Side-chain replacements in a nanobody against a Bacillota PH domain-containing protein

The target, a PH domain-containing protein from Bacillota, had this sequence: MFEQDMESALDNQKLKEEWVAALLGLMRQLKEWTVEQIKVWQAEAGDRVIPNVIELTTERNEQYIGRYYAPMLVITAENCLVEILPAGRFAIGAIGRVDMMSGRRSYSFLYSRRKGWVCMENRRPLTKELYLELLNQLA

The starting binder, a nanobody of 113 residues, had this sequence: DVQLVESGGGLVQPGGSLRLSCAASESISSFKWMAWYRQGPGEQRELVAVIKSDGGIYYADSVKGRFTISRDNAKNMVYLLMSNLRPEDTAVYYCNRSSGPPWGQGTQVTVSS

A model of the two together, with the target as the first chain:
Amino acid sequence: MFEQDMESALDNQKLKEEWVAALLGLMRQLKEWTVEQIKVWQAEAGDRVIPNVIELTTERNEQYIGRYYAPMLVITAENCLVEILPAGRFAIGAIGRVDMMSGRRSYSFLYSRRKGWVCMENRRPLTKELYLELLNQLA
Amino acid sequence: DVQLVESGGGLVQPGGSLRLSCAASESISSFKWMAWYRQGPGEQRELVAVIKSDGGIYYADSVKGRFTISRDNAKNMVYLLMSNLRPEDTAVYYCNRSSGPPWGQGTQVTVSS
């Protein structure tokens, strides 16, 4: 085995671990923000339709980093389904990407060590306010 | 409003199988998604499986690999094939497309020896 090949395998394993950790952190945060907002809607809406959020596990198999399990979110509401899932792409200048989609409409979040999570379409840092704004637009 | 009627539940032993059916009063081809939910004794209703209009499918982790959701647009039917059933699958099962009311009466699944 070439030393370069072994060194590249170790670098890819570290990249995988960093990416999976970023995904776990993001999905936990987004789920928390969604649950908090659902409680607000429940307090305001009474018996009306209330969105539901589910965290699921998806298996990924990507070039260089191989197989891994990652969280994803599915949010259901009346005649609307929003998916938040890893895209698994390592774009130049970013460690990876997560897509937030409803049908053909979508927003993407890019992760980098320096900036954390940033919305690709509007270059804004990911915050609860931005997330809920985008969720409302997709609904 | 679309009326959804669940059927196919029953008493089954652990490891057994059942197929639930959901009959819709209108064409299901226009629904963006349909889903099965379940509510066990003293529990909140929880999402079990989702099927999207494009054929995409999601399962709750607790049923993945054991349950299969499917749809037949021509018959206006959605199905849930449940295999390798466990006592914790005991619940009233509902189909829904709105994530809320109206709910049908559901169909009872009881897994007990």

Numbering is sequential along each chain and follows no antibody scheme. All structures and effects on binding described here are computed estimates that no experiment has tested.

The site lay on the target's strands around residues 52–58, 72–77 and 80–85, and on the adjoining loops. From the binder's CDR1, Lys32 rested against target Asn79, and Trp33 covered Thr76, Ala77 and Leu81. From CDR2, Tyr58 lay across target Leu56, Met72 and Val74 and hydrogen-bonded to Glu83, which also formed a salt bridge with binder Lys52. Ser99 of CDR3 hydrogen-bonded to target Thr76, while framework residues reached target Ile54 and Thr57. Each step was made on, and compared with, the best design so far, called the current lead.

In step 1, Tyr58Arg was computed to be about neutral, and the starting design remained the lead. Arginine kept the contacts with target Leu56 and Met72, gave up Val74, and replaced the hydrogen bond to Glu83 with a salt bridge. The charge pairing may have offset the loss of the ring.

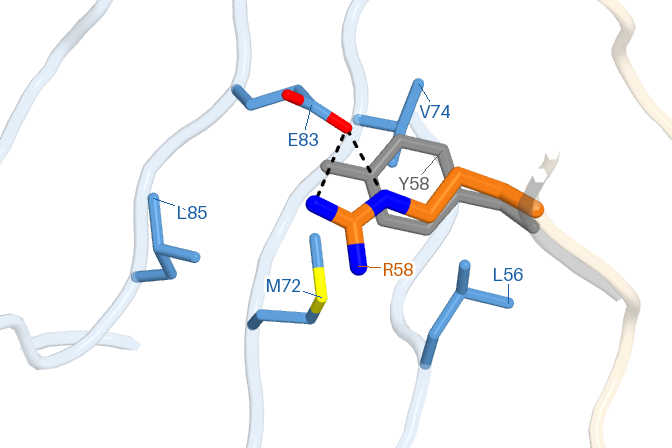
Tyr58Arg near target Leu56, Met72, Val74 and Glu83, with the old side chain in gray, the new one in orange and target residues in blue. Here and below, any dashes link polar atoms that lie close in one sampled model; only those that persist from model to model count as bonds in the text.

Step 2, Tyr58Trp/Tyr59Phe, was computed to be strongly unfavorable and was dropped. The variant could not be placed reliably on the target. Tryptophan is bulkier than tyrosine and lacks the hydroxyl that suited target Glu83, whereas binder Tyr59 had only grazed Leu56. Position 58 was thus the likelier cause, though the two replacements were not separated.

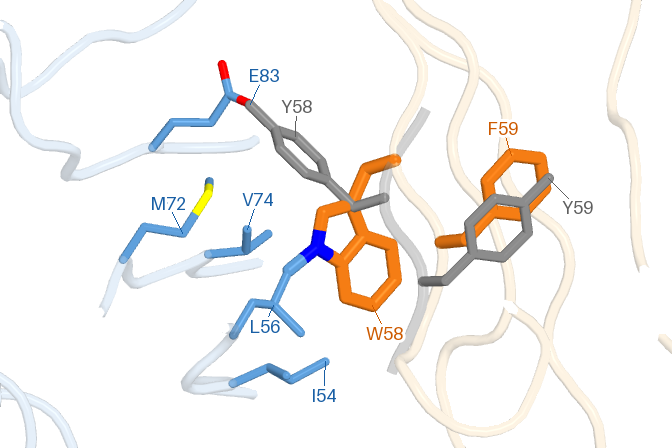
Tyr58Trp/Tyr59Phe near target Ile54, Leu56, Met72, Val74 and Glu83.

Ser98Ile, in step 3, was computed to be unfavorable and was set aside. This CDR3 serine had only brushed target Val49, Ala77 and Glu78, yet isoleucine left the binding mode uncertain. A branched hydrophobic side chain may have been hard to accommodate there.

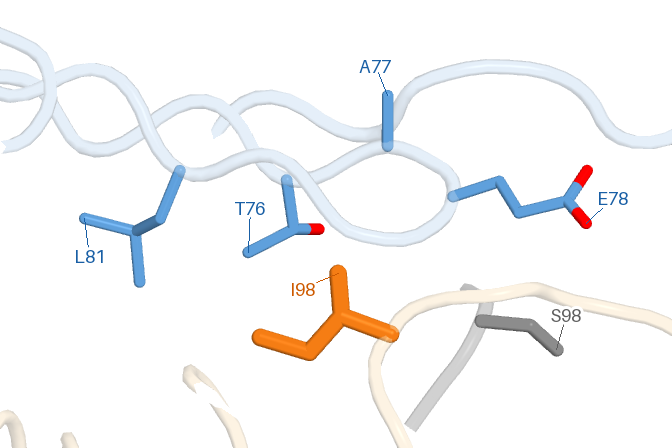
Ser98Ile, laid onto the lead's pose, near target Thr76, Ala77, Glu78 and Leu81.

Step 4 combined Lys32Ser/Ser98Gly, which was computed to be favorable and became the current lead. Ser32 had no steady contact where lysine had met target Asn79, and Gly98 only skimmed Glu78. The binder shifted, bringing its framework Tyr37 and Arg45 against target Ile50 and its Trp33 against Cys80. In exchange, Trp33 lost its hydrogen bond to the Ala77 backbone, and binder Lys52 left Leu81. Smaller residues may have let the loops settle differently, but neither replacement could be credited alone.

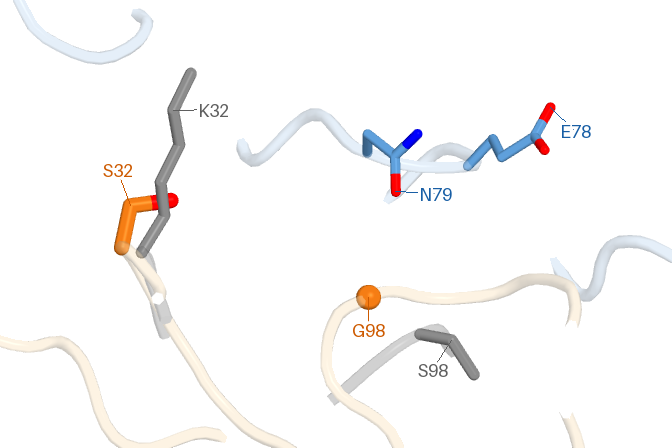
Lys32Ser/Ser98Gly near target Glu78 and Asn79.

In step 5, Ser99Thr was computed to be strongly unfavorable, so serine stayed. In the shifted lead, the Ser99 backbone paired with those of target Ile50 and Glu78, and its hydroxyl bonded to the backbone of Ala77 and Glu78. Threonine gave no dependable complex. It retains a hydroxyl, so its extra methyl group probably disturbed this close fit.

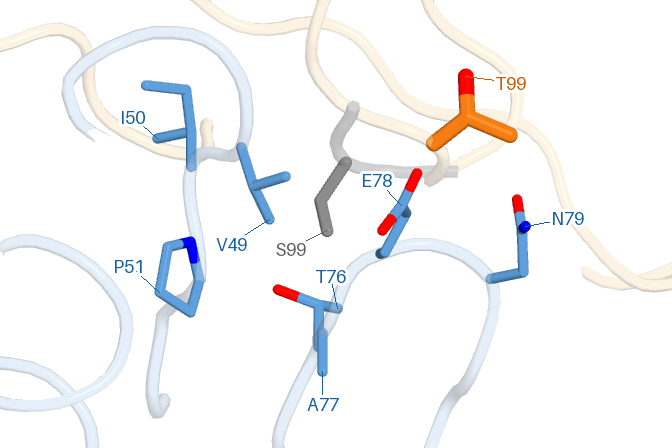
Ser99Thr, laid onto the lead's pose, near target Ile50, Thr76, Ala77 and Glu78.

Step 6, Gly98Thr, was computed to be unfavorable and was not kept. Threonine made fuller contact with target Glu78, and binder Leu47 reached Thr76, but binder Tyr37 and Arg45 lost Ile50 and Leu47 lost Asn52. A side chain here seemed to gain local contact at the expense of the framework's fit.

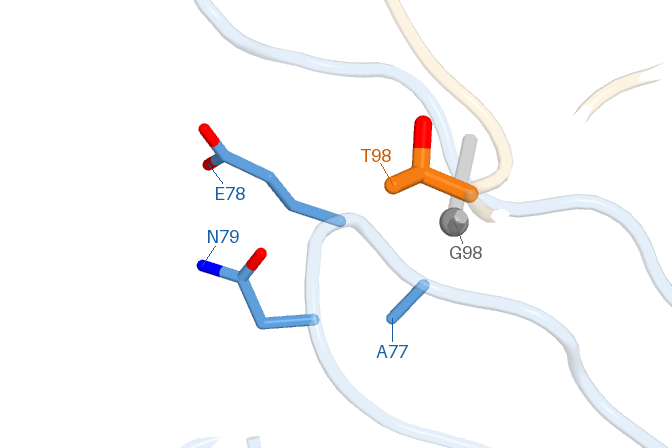
Gly98Thr near target Ala77, Glu78 and Asn79.

Tyr58Phe, in step 7, was computed to be strongly unfavorable and was discarded. Removing only the hydroxyl left the binder without a reliable placement. Since arginine had been tolerated, a polar partner for target Glu83 appeared to matter more than an aromatic ring.

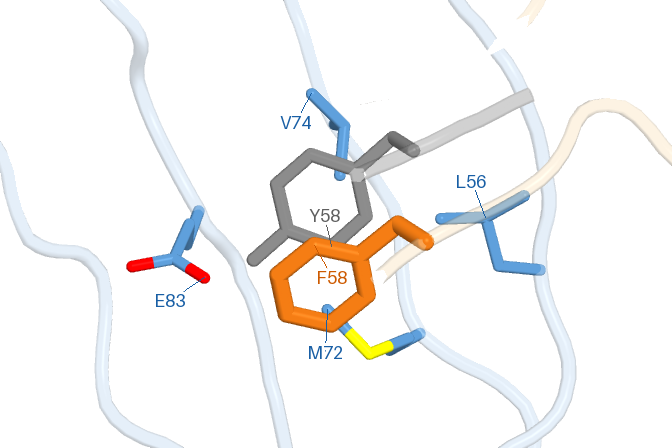
Tyr58Phe near target Leu56, Met72, Val74 and Glu83.

For step 8, Gly100Val was computed to make little difference, and the lead was unchanged. Valine lay against target Glu78 and Asn79, where glycine had only skirted the surface. Binder Gly98 gained a backbone hydrogen bond with Asn79, and Ser99 gained a bond to Ile50 while losing those to Ala77 and Glu78. The gains and losses apparently balanced.

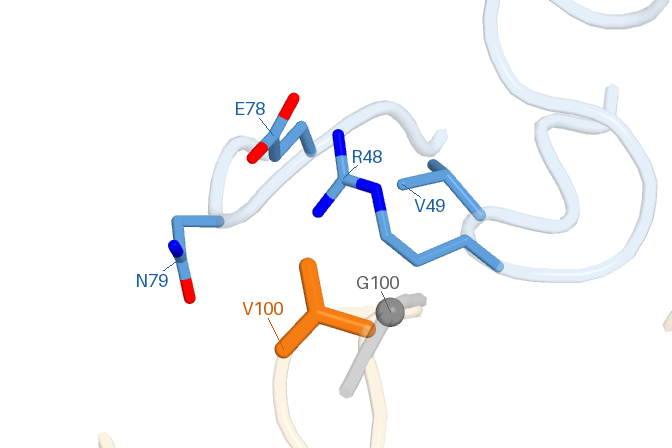
Gly100Val near target Arg48, Val49, Glu78 and Asn79.

Step 9, Trp33Phe, was computed to be favorable and joined the current lead. The smaller ring kept tryptophan's contacts with target Thr76, Cys80 and Leu81. Around it, binder Tyr37 moved from Ile50 to Asn52 and hydrogen-bonded to Thr76, which binder Leu47 also reached, while Arg45 and Ser99 gave up interactions with Ile50. Phenylalanine may have covered the same patch while letting the framework sit closer to the target's strands.

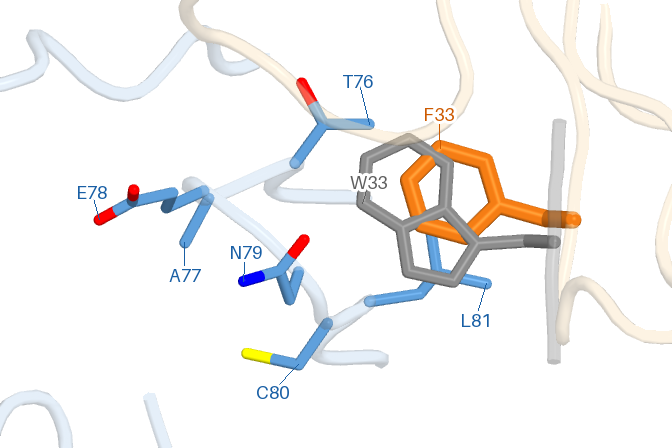
Trp33Phe near target Thr76, Ala77, Cys80 and Leu81.

In step 10, Gly98Val was computed to be strongly unfavorable, and glycine was retained. The binder adopted a different pose, with valine against target Thr76, whereas glycine had lain lightly beside Ala77 and Glu78. Like isoleucine and threonine, valine branches next to the backbone, which may have prevented the loop shape that this site required.

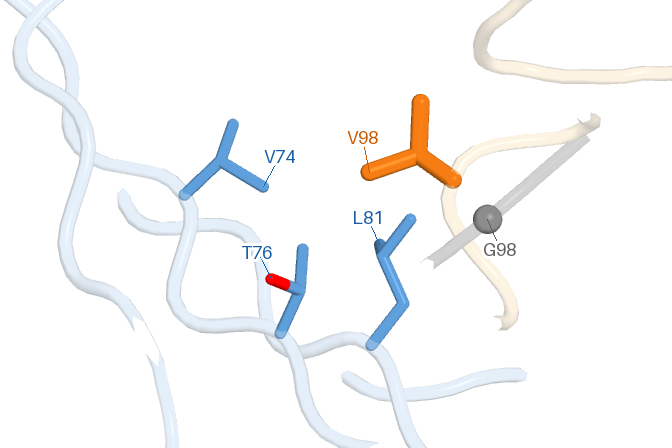
Gly98Val near target Val74, Thr76 and Leu81, with the previous binder laid onto the new pose.

Step 11 paired Phe33Tyr/Gly98His, which was computed to be strongly unfavorable and was dropped. Tyrosine kept the ring contacts and added a hydrogen bond to the target's Ala77 backbone, and histidine met Glu78. However, binder Ser99 lost its contact and backbone pairing with Ala77. The earlier results at position 98 made histidine a plausible cause, but the pair gave no separate verdict on tyrosine.

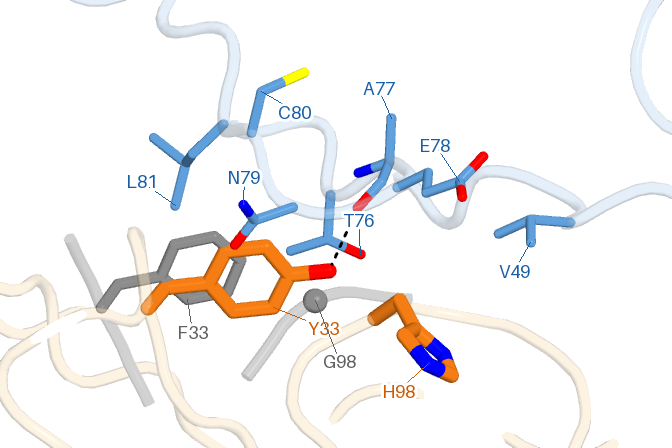
Phe33Tyr/Gly98His near target Thr76, Ala77, Glu78, Cys80 and Leu81.

Tyr58Gln/Arg97Ser, in step 12, was computed to be strongly unfavorable and was not carried forward. No trustworthy pose emerged. Glutamine is polar but uncharged, and may have been too short to cover target Leu56 and Met72 while reaching Glu83. Binder Arg97 had been in only marginal contact with Asn79, though its removal could also have contributed.

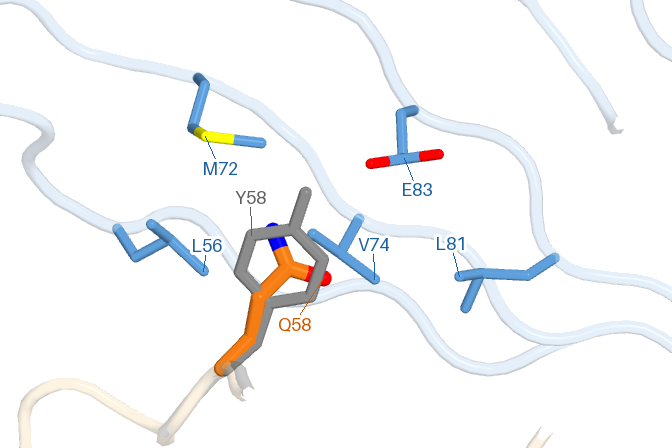
Tyr58Gln, laid onto the lead's pose, near target Leu56, Met72, Val74 and Glu83.

Step 13 returned to Tyr58Arg, which was now computed to be favorable and entered the current lead. As before, arginine lay along target Leu56 and Met72, released Val74 and formed a salt bridge with Glu83. This time binder Ser32 also settled against Asn79 and hydrogen-bonded to it, although a few contacts were lost, including that of binder Leu47 with Thr76. The local chemistry matched step 1, so the benefit presumably depended on the replacements adopted in between.

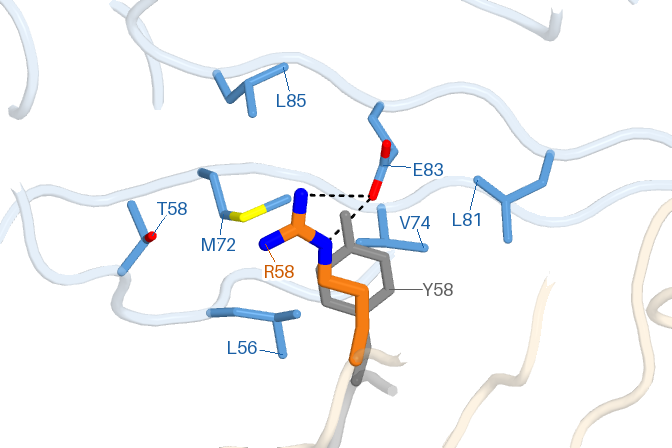
Tyr58Arg near target Leu56, Met72, Val74, Leu81 and Glu83.

In step 14, Ser99Trp was computed to be strongly unfavorable and was set aside. Serine had been hydrogen-bonding to the backbone of target Ile50, Thr76 and Ala77. Tryptophan spread over Pro51, Asn52, Thr76 and Ala77 but lost the Thr76 bond. Binder Tyr37 also lost Asn52 and Thr76, and Arg58 lost Leu56, suggesting that the large ring pushed other parts of the binder away.

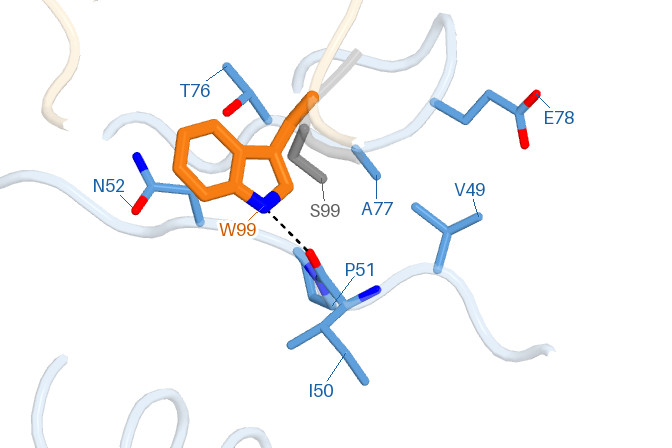
Ser99Trp near target Ile50, Pro51, Asn52, Thr76 and Ala77.

Step 15 tried Ser99Thr on the newer lead, where it was computed to be unfavorable, and serine stayed again. Threonine kept the bond to the target's Ile50 backbone and touched Asn52 and Thr76, but lost the backbone bonds with Thr76 and Ala77 and the contact with Pro51. Even a methyl group seemed too much for this spot.

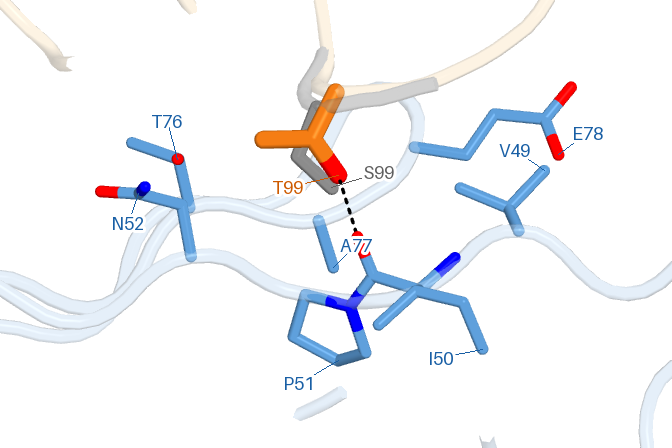
Ser99Thr near target Ile50, Pro51, Asn52, Thr76 and Ala77.

Ser32Gln, in step 16, was computed to be roughly neutral and was not adopted. Glutamine gave up serine's hydrogen bonds with target Asn79, instead touching Cys80 and bonding to the Leu81 backbone and to target Ser102. One set of polar contacts apparently substituted for another.

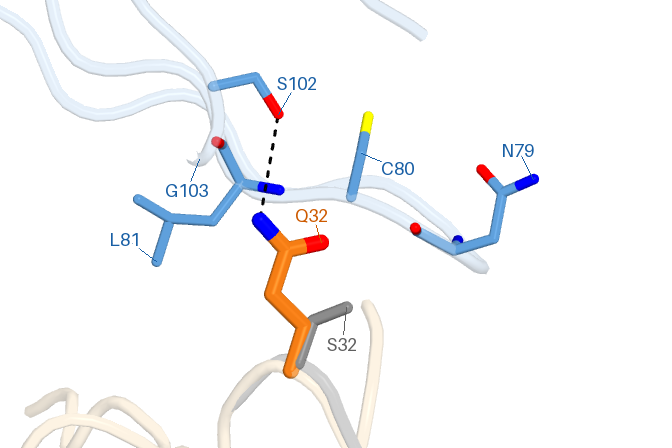
Ser32Gln near target Asn79, Cys80, Leu81 and Ser102.

In step 17, Phe33Lys was computed to be strongly unfavorable, and phenylalanine was kept. The ring had nestled among target Thr76, Asn79, Cys80 and Leu81, whereas the lysine variant had no well-defined placement. A flexible, charged side chain was probably a poor match for this uncharged, partly hydrophobic patch.

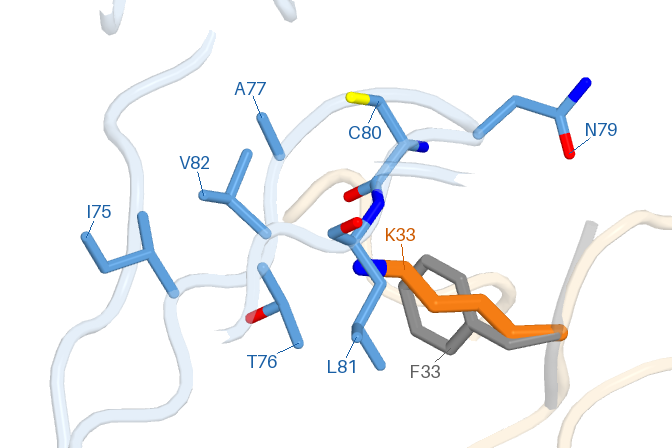
Phe33Lys, laid onto the lead's pose, near target Thr76, Asn79, Cys80 and Leu81.

The best design overall was the lead from step 13, carrying Lys32Ser/Trp33Phe/Tyr58Arg/Ser98Gly. Together these replacements were computed to be strongly favorable relative to the start, and the interface was predicted with confidence. Its sequence was: DVQLVESGGGLVQPGGSLRLSCAASESISSFSFMAWYRQGPGEQRELVAVIKSDGGIRYADSVKGRFTISRDNAKNMVYLLMSNLRPEDTAVYYCNRGSGPPWGQGTQVTVSS

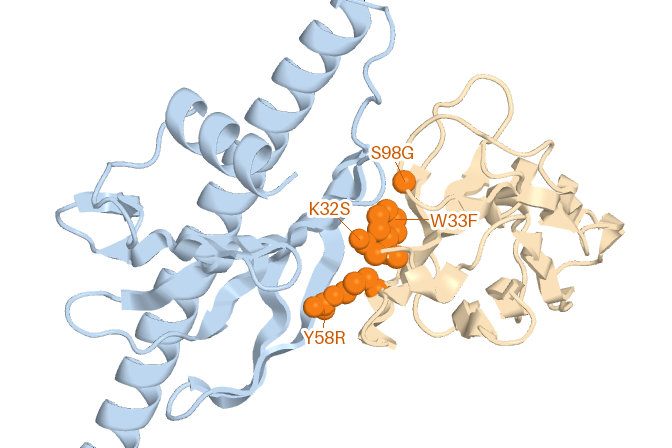
The final complex, with the target in pale blue, the binder in pale orange and the side chains that differ from the start as orange spheres.

For this target, the predictions favored an aromatic ring at binder position 33, over target Thr76, Cys80 and Leu81, with phenylalanine preferred to tryptophan. At binder position 58 they favored a side chain that could both lie along target Leu56 and Met72 and bond to Glu83, with arginine ahead of tyrosine only in the later lead. In CDR3 they favored small residues: glycine at 98, and serine at 99 to hydrogen-bond with the target backbone. Binder position 32 accepted either serine or glutamine, and position 100 tolerated valine. Supporting contacts, never varied directly, joined binder Lys52 to target Glu83, Tyr37 to Asn52 and Thr76, Leu47 to Ile54, and Asp61 and Lys64 to Thr57. The predictions argued against lysine at 33, a side chain at 58 that left Glu83 without a polar partner, and branched or bulky residues at 98 or 99, even when these added contacts of their own.